Mutating an antibody Fv against a DUF1330 domain-containing protein

Target sequence: MPKGYIIGHITVNDPEAYKEYIERDTPILLSHGARPIVRGGKAEVLEGETFERHVIFEFDSYEAALAAYNDPDYQEVAEIRRRTADSVILVVEGV

Starting Fv, numbered sequentially along each chain: VH: EVQLQQSGAELVKAGASVKLSCPASGLFGEFDVIHWVKQRPEQGLEWIGRILPAAGVAKFDPKFQGKATITADTSSNTAYLQLSSLTSEDTAVYYCAREDESLRMYWGQGTTLTVSS VL: DIQMTQSSSSFSVSLGDRVTITCKATEDVRLLLAWYQQKPGSAPRLLISGAKNLQTGVPSRFSGSGSGKDYTLSITSLQTEDVATYYCQQSYSFPHTFGGGTKLEIK

Here is the predicted structure of the unmutated complex.
Amino acid sequence: MPKGYIIGHITVNDPEAYKEYIERDTPILLSHGARPIVRGGKAEVLEGETFERHVIFEFDSYEAALAAYNDPDYQEVAEIRRRTADSVILVVEGV
Amino acid sequence: EVQLQQSGAELVKAGASVKLSCPASGLFGEFDVIHWVKQRPEQGLEWIGRILPAAGVAKFDPKFQGKATITADTSSNTAYLQLSSLTSEDTAVYYCAREDESLRMYWGQGTTLTVSS
Amino acid sequence: DIQMTQSSSSFSVSLGDRVTITCKATEDVRLLLAWYQQKPGSAPRLLISGAKNLQTGVPSRFSGSGSGKDYTLSITSLQTEDVATYYCQQSYSFPHTFGGGTKLEIK
């Protein structure tokens, strides 16, 4: 069965408030079965332009990843990220 | 794994100040946090505050306002807890703990502070 | 401040018992609840984060549950090395308050 992924590309503008977002979102994502495989790791941009910080959370399915994103508790917490960072967030199905 | 090596035991007179150190191995990540926790003899754990070293921003329990100052030096990967106007109430073990971005916790061994009259 | 109450300060237990330690907050802490184990002379050890996320290296006989204001740490089949004091801590709101602790003692 193909896995699902939440992928985030982020530039953080307010690190203190963003740390609080990390702390609040993590239990919610884990409750949906999230497995962090990339979380702010070392990155080098080899071509093009993109954001400074990258995250990848693996889920058992595309639908599970989407359900985590759409959880109302997560969406409330996500407002912290929207106020404190510029981001692109997507859900992708794996092979 | 050697993450945090706290400074050694301190015996200090009432009214003085003391600065406890918490050097960490490896560079602080952007979202690493250092917490400070107090434990008086035979008592429970008491959260003092935390600092986000990369941003230099600290938060404290209000009851430690004016008593405690938390700072960090990113060039030496060291966090500090300064305690002022020491009284017998400040006699305790002081722990530092590093929280990484994955919210894993790494504790120092604690520094015993004894305040004498 | 959010107060954290562990209703029992100590339990007398036997090896092999199932032990349940409770923690009650004065306000909803939205699963931002941790459980620590501390043995005399040692630093606290994080067992569970986010109410139910078992930390690496912690035996599977430990588990966490709960939501809102009410949280539980369970130990199935108690071992001698589990004799310790257990603390909860909320991290939803500053200050990040600890519970008063629950000490396990072998009968």

All structures and binding outcomes here were computed rather than measured.

The first variant combined heavy-chain F31→D, L52→Q and K59→N. In the parent, F31 in CDR-H1 nestled among target V12, P15, Y18, K19, I22 and R53, while in CDR-H2, L52 lay against target K19 and K59 paired with target E16. What these mutations did, basically, was reduce predicted binding. D31 formed a salt bridge with target R53 but left V12, P15 and Y18. Q52 hydrogen-bonded to the target P15 backbone, and N59 only grazed E16. The new polar contacts probably could not repay the lost nonpolar burial and charge pair.

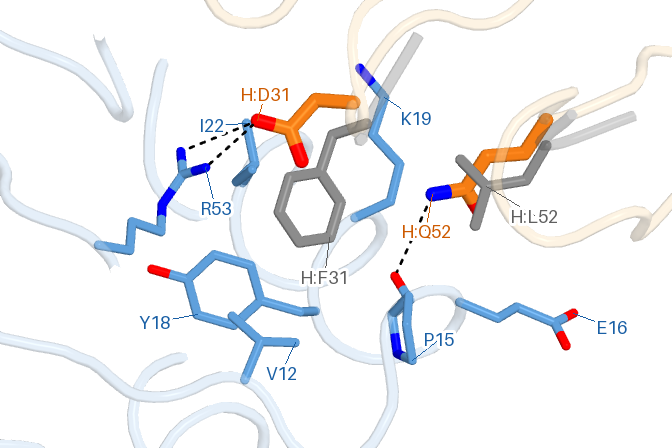
Heavy-chain F31→D and L52→Q near target P15, Y18, K19 and R53, with old side chains gray, new ones orange and target residues blue. Each close-up shows one of several predicted models, with close polar atoms joined by dashes; the description keeps to bonds found in a majority of the models.

Next came heavy-chain L52→K with light-chain N53→W and F94→R. L52 had touched target K19, N53 in CDR-L2 had touched target L30, and F94 had no steady partner. When introduced into this binder, the mutations severely impaired predicted binding. The pose shifted: K52 paired with target E23, W53 moved onto target G33, A34 and R35, and R94 found no partner. Heavy-chain F31 lost target R53 and V57 lost target E16. Accommodating the bulky tryptophan may have displaced the Fv.

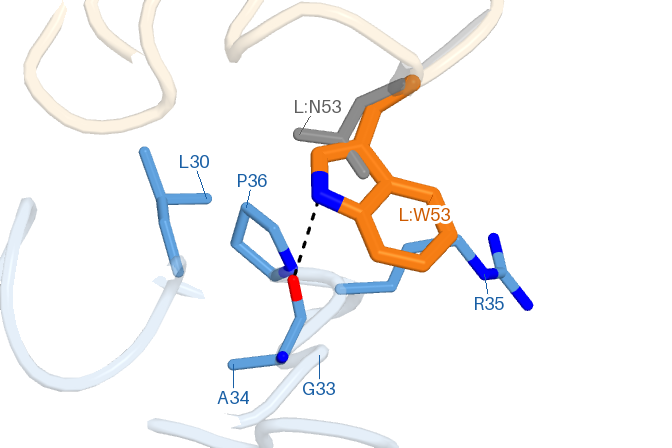
Light-chain N53→W near target L30, G33, A34 and R35, with the parent laid onto the new pose.

Heavy-chain R50→K was tried with light-chain L31→E and L32→I. R50 had formed a salt bridge with target E23. In CDR-L1, L31 had brushed target P27 and L32 had rested on target R24 and P27. The way I saw it, this was a loss for predicted binding. K50 kept the bridge, but E31 had no steady contact, I32 only skimmed the target, and heavy-chain L52 left target K19. Looser packing seemed the likeliest cause.

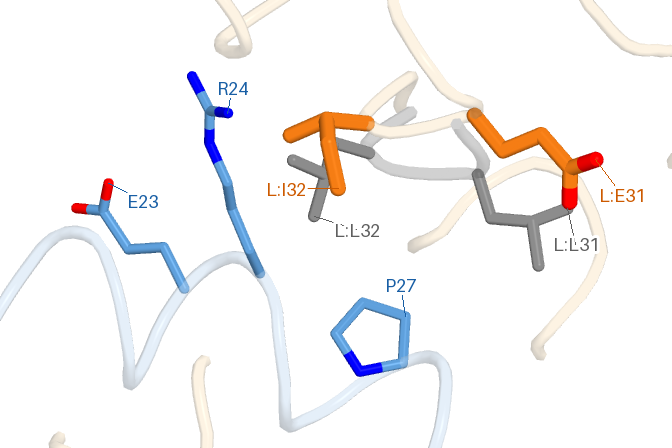
Light-chain L32→I and L31→E beside target E23, R24 and P27.

Heavy-chain V33→A and S102→P were combined with light-chain K52→S. Of the old residues, only V33 had a steady contact, with target K19. After these mutations, the binder was predicted to hold the target more tightly than the parent did, and this variant became the parent. A33 and S52 had no steady partners and P102 just reached target R39, so the contacts did not explain the gain. Proline may have stiffened CDR-H3 in a useful shape.

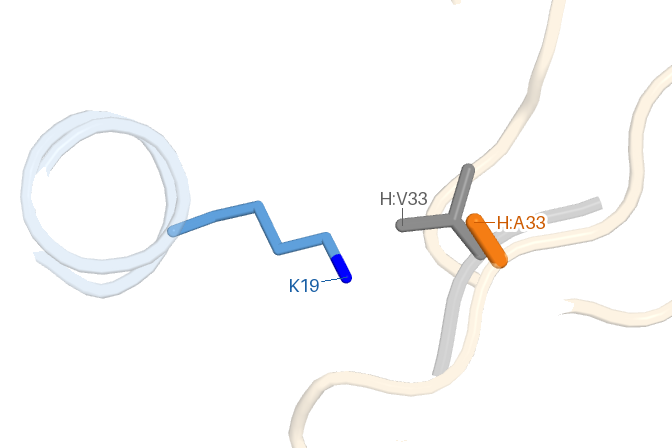
Heavy-chain V33→A beside target K19.

The next variant carried heavy-chain L52→Q, E99→Q and L103→Q. L52 had leaned on target K19. In CDR-H3, E99 had paired with that lysine while sitting near the like-charged target E23, and L103 had touched target E23 and T26. The predicted consequence was greatly weakened binding. No reliable pose emerged, so new contacts could not be read. Losing a salt bridge and nonpolar packing together probably outweighed any relief of charge repulsion.

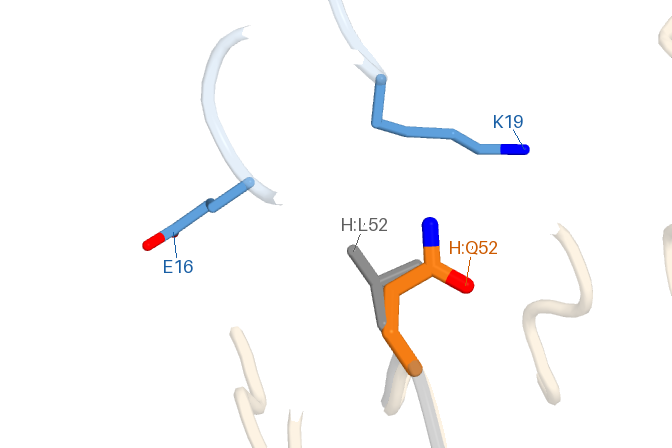
Heavy-chain L52→Q near target E16 and K19, with the variant laid onto the parent's pose.

Heavy-chain F31→H and L52→I changed the ring lodged between target V12, P15, Y18, K19, I22 and R53, and the leucine beside K19. The change hurt predicted binding. H31 kept the backbone hydrogen bond to target K19 but lost its packing against P15, K19 and R53. I52 touched target E16 and K19, and heavy-chain L103 reached target I22. The smaller, more polar ring probably filled this largely nonpolar site less well.

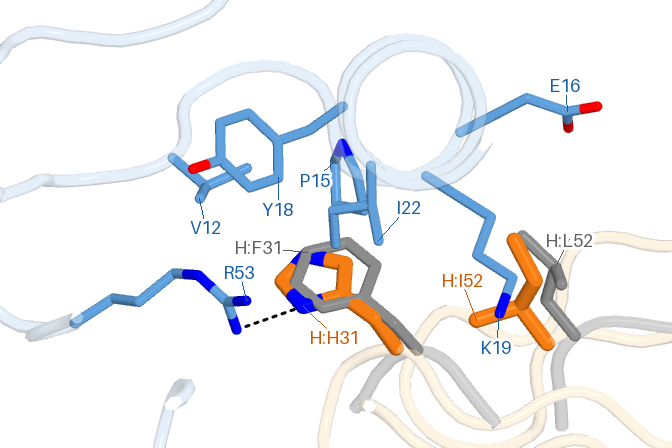
Heavy-chain F31→H and L52→I near target V12, E16, Y18, K19 and I22.

Heavy-chain F31→Y and E101→H were joined by light-chain L32→F. F31 had occupied the site around target Y18, E101 had touched target R39 and paired with R53, and L32 had met target R24 and P27. In the prediction, what this did was sharply reduce binding. The model could not place the Fv with confidence. Removing an acid beside target arginines, or crowding the target helix with phenylalanine, could each have contributed.

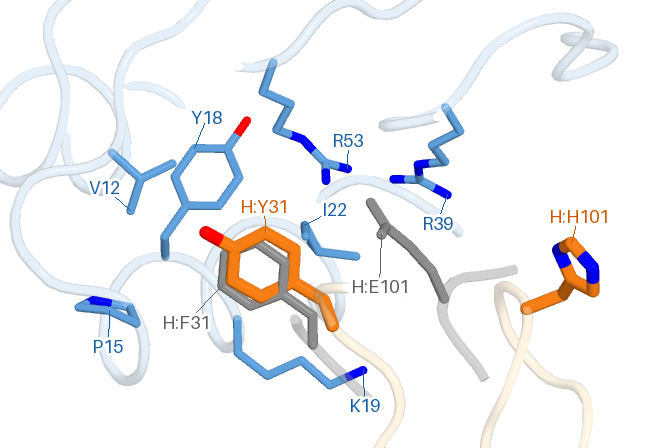
Heavy-chain F31→Y and E101→H near target Y18, I22, R39 and R53.

Heavy-chain V57→T was paired with light-chain N53→F. V57 had rested against target E16, and N53 against target L30. Introduced together, they improved predicted binding and were carried forward. T57 kept the packing and added a hydrogen bond to target E16, while F53 spread over target P27, L30 and S31. Heavy-chain R50 switched from target E23 to E16, which heavy-chain K59 released, and heavy-chain E30 paired with target R53. A hydroxyl beside an acid and a ring on a nonpolar helix face were both plausible gains.

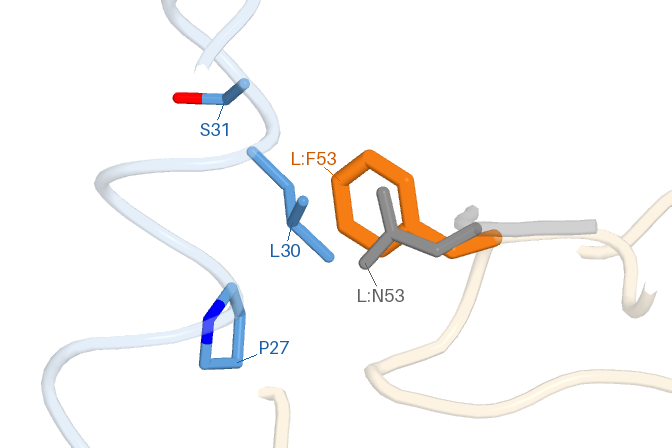
Light-chain N53→F with target P27, L30 and S31.

Then came heavy-chain F31→Y and L52→K with light-chain F53→I. F31 had sat in its usual site, L52 against target E16 and K19, and F53 over target P27, L30 and S31. I read the result as a non-event for predicted binding, and the parent stayed. In a shifted pose, Y31 hydrogen-bonded to the target P15 backbone, K52 paired with target E23, and I53 moved to target R35. These contacts apparently offset losses such as the heavy-chain R50 bridge to target E16. Tyrosine at heavy-chain 31 was thus tolerable in this company.

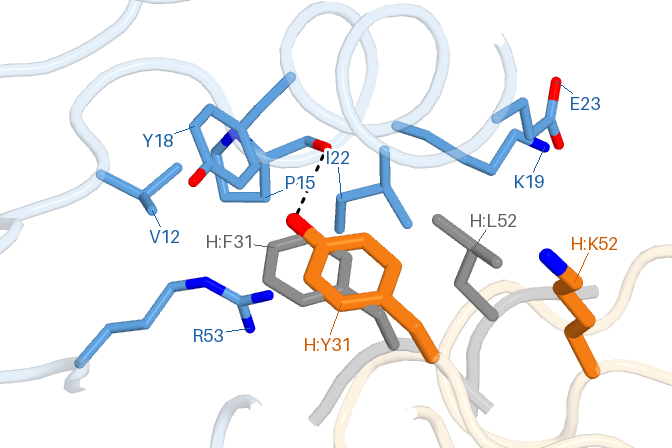
Heavy-chain F31→Y and L52→K near target P15, Y18, K19 and E23.

Light-chain L31→A and L32→G trimmed CDR-L1, where L31 had no steady contact and L32 lay on target R24 and P27. Afterward, the modelled binder gripped the target more tightly than the parent had, and replaced it. Both small residues only brushed the target, but the pose shifted. Heavy-chain R50, K59 and E101 gained salt bridges to target E23, E20 and R39, respectively, although heavy-chain E30 lost target R53 and light-chain F53 lost target P27. Removing bulk probably let the Fv settle where its charges paired better.

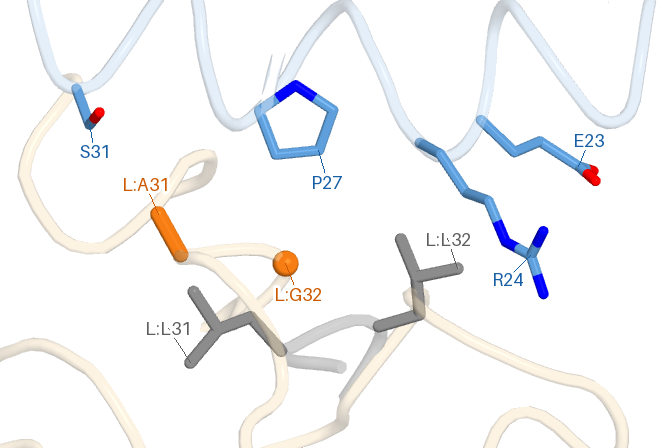
Light-chain L32→G and L31→A near target E23, R24, P27 and S31.

Heavy-chain L103→I was tested with light-chain A31→Y. L103 had by now come to lie against target T26, L30, P36 and R39, while A31 skimmed target P27 and S31. The consequence was weaker predicted binding. I103 kept only target P36 and R39. Y31 covered target P27, I28 and S31, but light-chain R30 lost I28 and heavy-chain T57 lost its packing against target E16. Isoleucine's branching may have fitted poorly, or the tyrosine may have restored unwanted bulk.

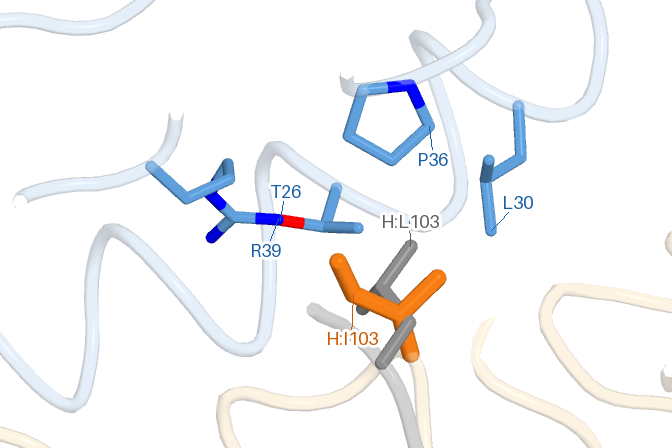
Heavy-chain L103→I with target T26, L30, P36 and R39.

Light-chain R30→D, S91→A and Y92→R followed. R30 had touched target I28 and paired with D73 and E76. In CDR-L3, S91 had grazed target E23 and P27, and Y92 had lain against target R24 with a backbone hydrogen bond. The change badly hurt predicted binding. D30 lost contact, A91 only brushed target E23, and R92 sat beside the like-charged target R24. The pose moved, breaking heavy-chain salt bridges to target E20 and E23. Mismatched charges were the likely cause.

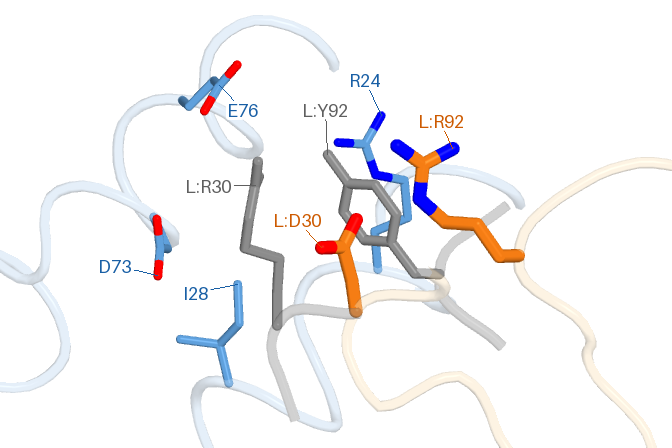
Light-chain R30→D and Y92→R near target R24, I28, D73 and E76.

Heavy-chain F31→L and R50→F altered the ring beside target Y18 and the arginine bridging target E16 and E23. Their computed effect was to cut binding steeply. L31 lost target V12 and K19, including the backbone hydrogen bond, and F50 merely grazed K19. Heavy-chain T57 and K59 also lost their polar bonds to target E16 and E20. Phenylalanine could not pair with acids, so the charged network probably unravelled, while leucine filled its site less fully.

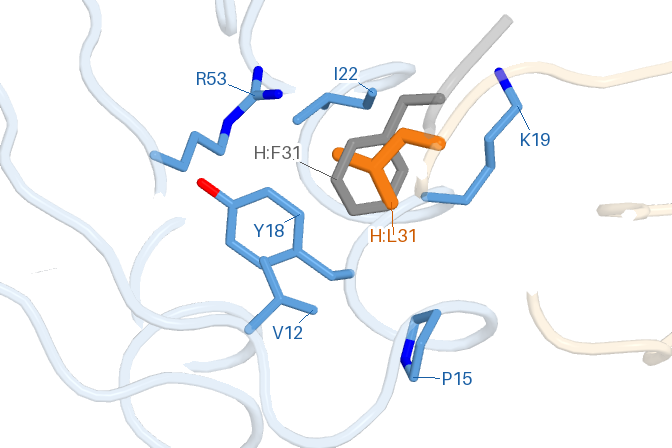
Heavy-chain F31→L among target V12, P15, Y18, K19, I22 and R53.

Heavy-chain K59→Y came with light-chain G50→W and Y92→D. K59 had touched target E16 and paired with E20, G50 had skimmed target P27, L30 and S31, and Y92 had held target R24. In this binder, the mutations impaired predicted binding. Y59 kept only target E16, W50 pressed on target E23 and P27, and D92 hardly reached target R24 despite its opposite charge. The pose shifted and heavy-chain R50 lost target E23. Added bulk and lost salt bridges may both have mattered.

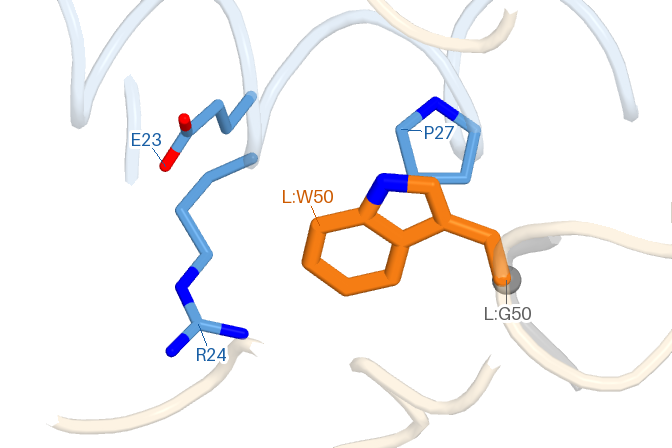
Light-chain G50→W near target E23, R24 and P27, with the parent laid onto the new pose.

Heavy-chain A55→P and light-chain framework S49→A changed residues that only brushed target P15 and L30, respectively. I took the result as a loss for predicted binding. P55 had no steady contact, and A49 still grazed target L30. Elsewhere, heavy-chain E101 lost its bridge to target R39, and heavy-chain L103 also left that arginine. The local contacts did not explain these distant losses.

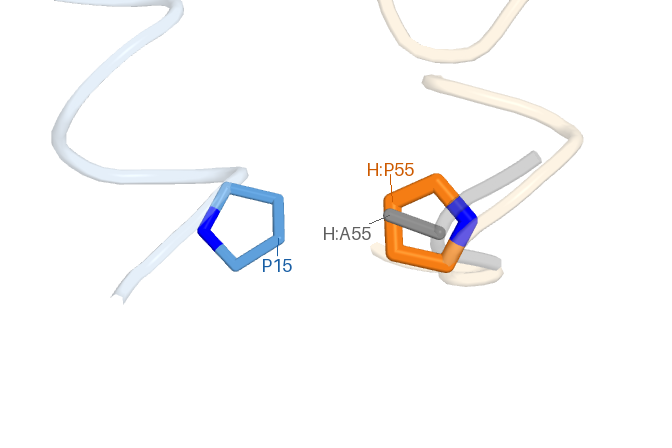
Heavy-chain A55→P beside target P15.

Heavy-chain F31→V and E101→L were combined with light-chain G50→T. F31 had filled the site around target Y18, E101 had paired with target R39 and R53, and G50 had lightly met the target helix near L30. After these mutations, the predicted hold was far looser than the parent's, and no dependable pose was found. Shrinking the ring while removing the acid probably stripped away too much of the heavy-chain grip.

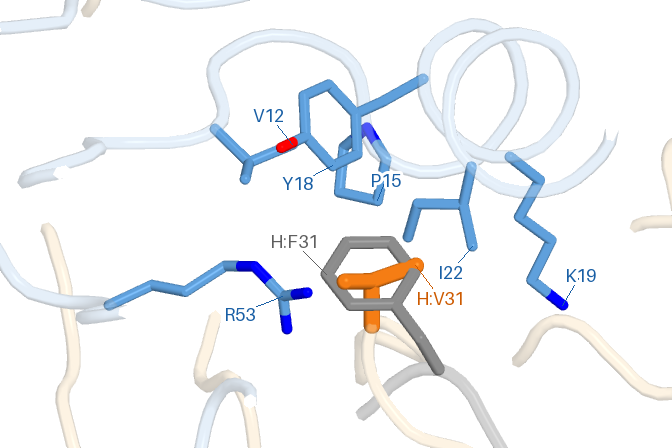
Heavy-chain F31→V among target V12, P15, Y18, K19, I22 and R53.

Light-chain S52→T and S91→E replaced serines in light contact with the target, S52 at L30 and S31, and S91 at E23 and P27. The modelled consequence was weakened binding. T52 grazed only target L30 and E91 only target E23, while heavy-chain L103 lost target R39 and light-chain R30 lost target I28. An acid near target E23 may have been unwelcome, though the contacts were too faint to settle it.

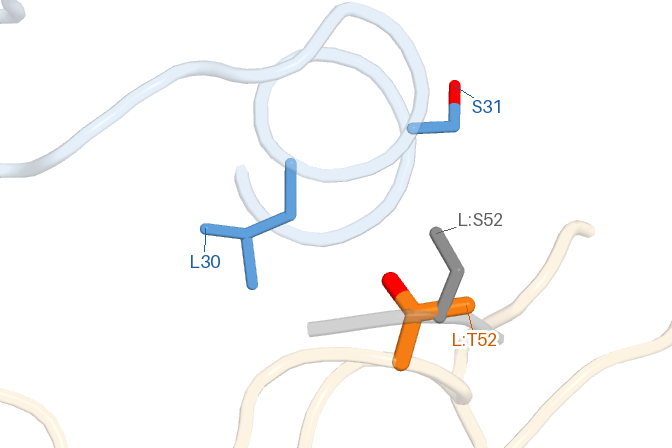
Light-chain S52→T near target L30 and S31.

Heavy-chain L52→H was tried with light-chain S52→H and Y92→T. L52 had lain against target E16 and K19, S52 had brushed target L30 and S31, and Y92 had held target R24. The change greatly hurt predicted binding. In a shifted pose, heavy-chain H52 hydrogen-bonded to target E23, light-chain H52 had no steady partner, and T92 moved to target P27. Heavy-chain F31 lost its hydrogen bond to target K19, and heavy-chain R50 its bridge to target E16. Losing the tyrosine's hold may have let the Fv slide.

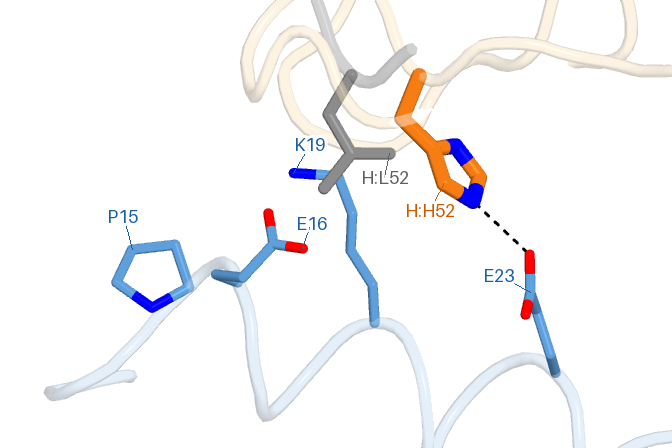
Heavy-chain L52→H near target P15, E16, K19 and E23.

The best design carried heavy-chain V33→A, V57→T and S102→P, and light-chain L31→A, L32→G, K52→S and N53→F. Its modelled interface was confident, and its predicted binding was far better than the start's.

Final Fv: VH: EVQLQQSGAELVKAGASVKLSCPASGLFGEFDAIHWVKQRPEQGLEWIGRILPAAGTAKFDPKFQGKATITADTSSNTAYLQLSSLTSEDTAVYYCAREDEPLRMYWGQGTTLTVSS VL: DIQMTQSSSSFSVSLGDRVTITCKATEDVRAGLAWYQQKPGSAPRLLISGASFLQTGVPSRFSGSGSGKDYTLSITSLQTEDVATYYCQQSYSFPHTFGGGTKLEIK

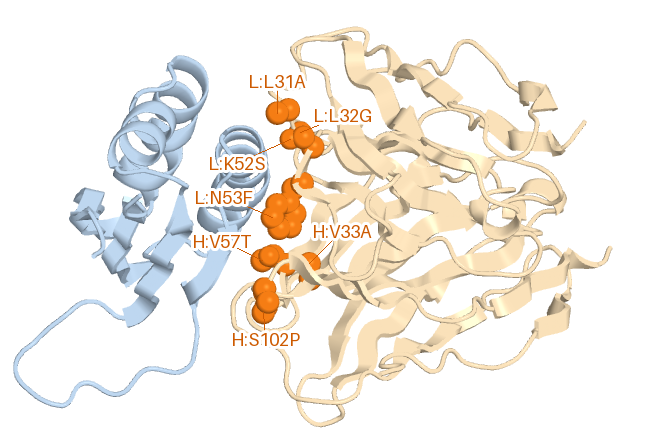
The final complex, with the target pale blue, the binder pale orange and side chains that differ from the start as orange spheres.

Because mutations always came in groups, the preferences at single positions remained inferences. For packing, the predictions favored phenylalanine at heavy-chain 31, in the site around target Y18 and I22, and leucine at heavy-chain 103, against target T26, L30 and P36. They also favored phenylalanine at light-chain 53 over target L30, and tyrosine at light-chain 92 against target R24.

Around these, the predictions favored matched charges. Heavy-chain R50 and K59 faced target E16, E20 and E23, supported by the hydroxyl of heavy-chain T57 and packing from heavy-chain L52. Heavy-chain E99 and E101 faced target K19, R39 and R53, and light-chain R30 faced target D73 and E76. Small residues at light-chain 31, 32 and 50 appeared to leave room for the target helix around P27. The predictions argued against crowding that helix, replacing the heavy-chain 31 ring with a smaller side chain, and neutralizing or reversing the paired charges.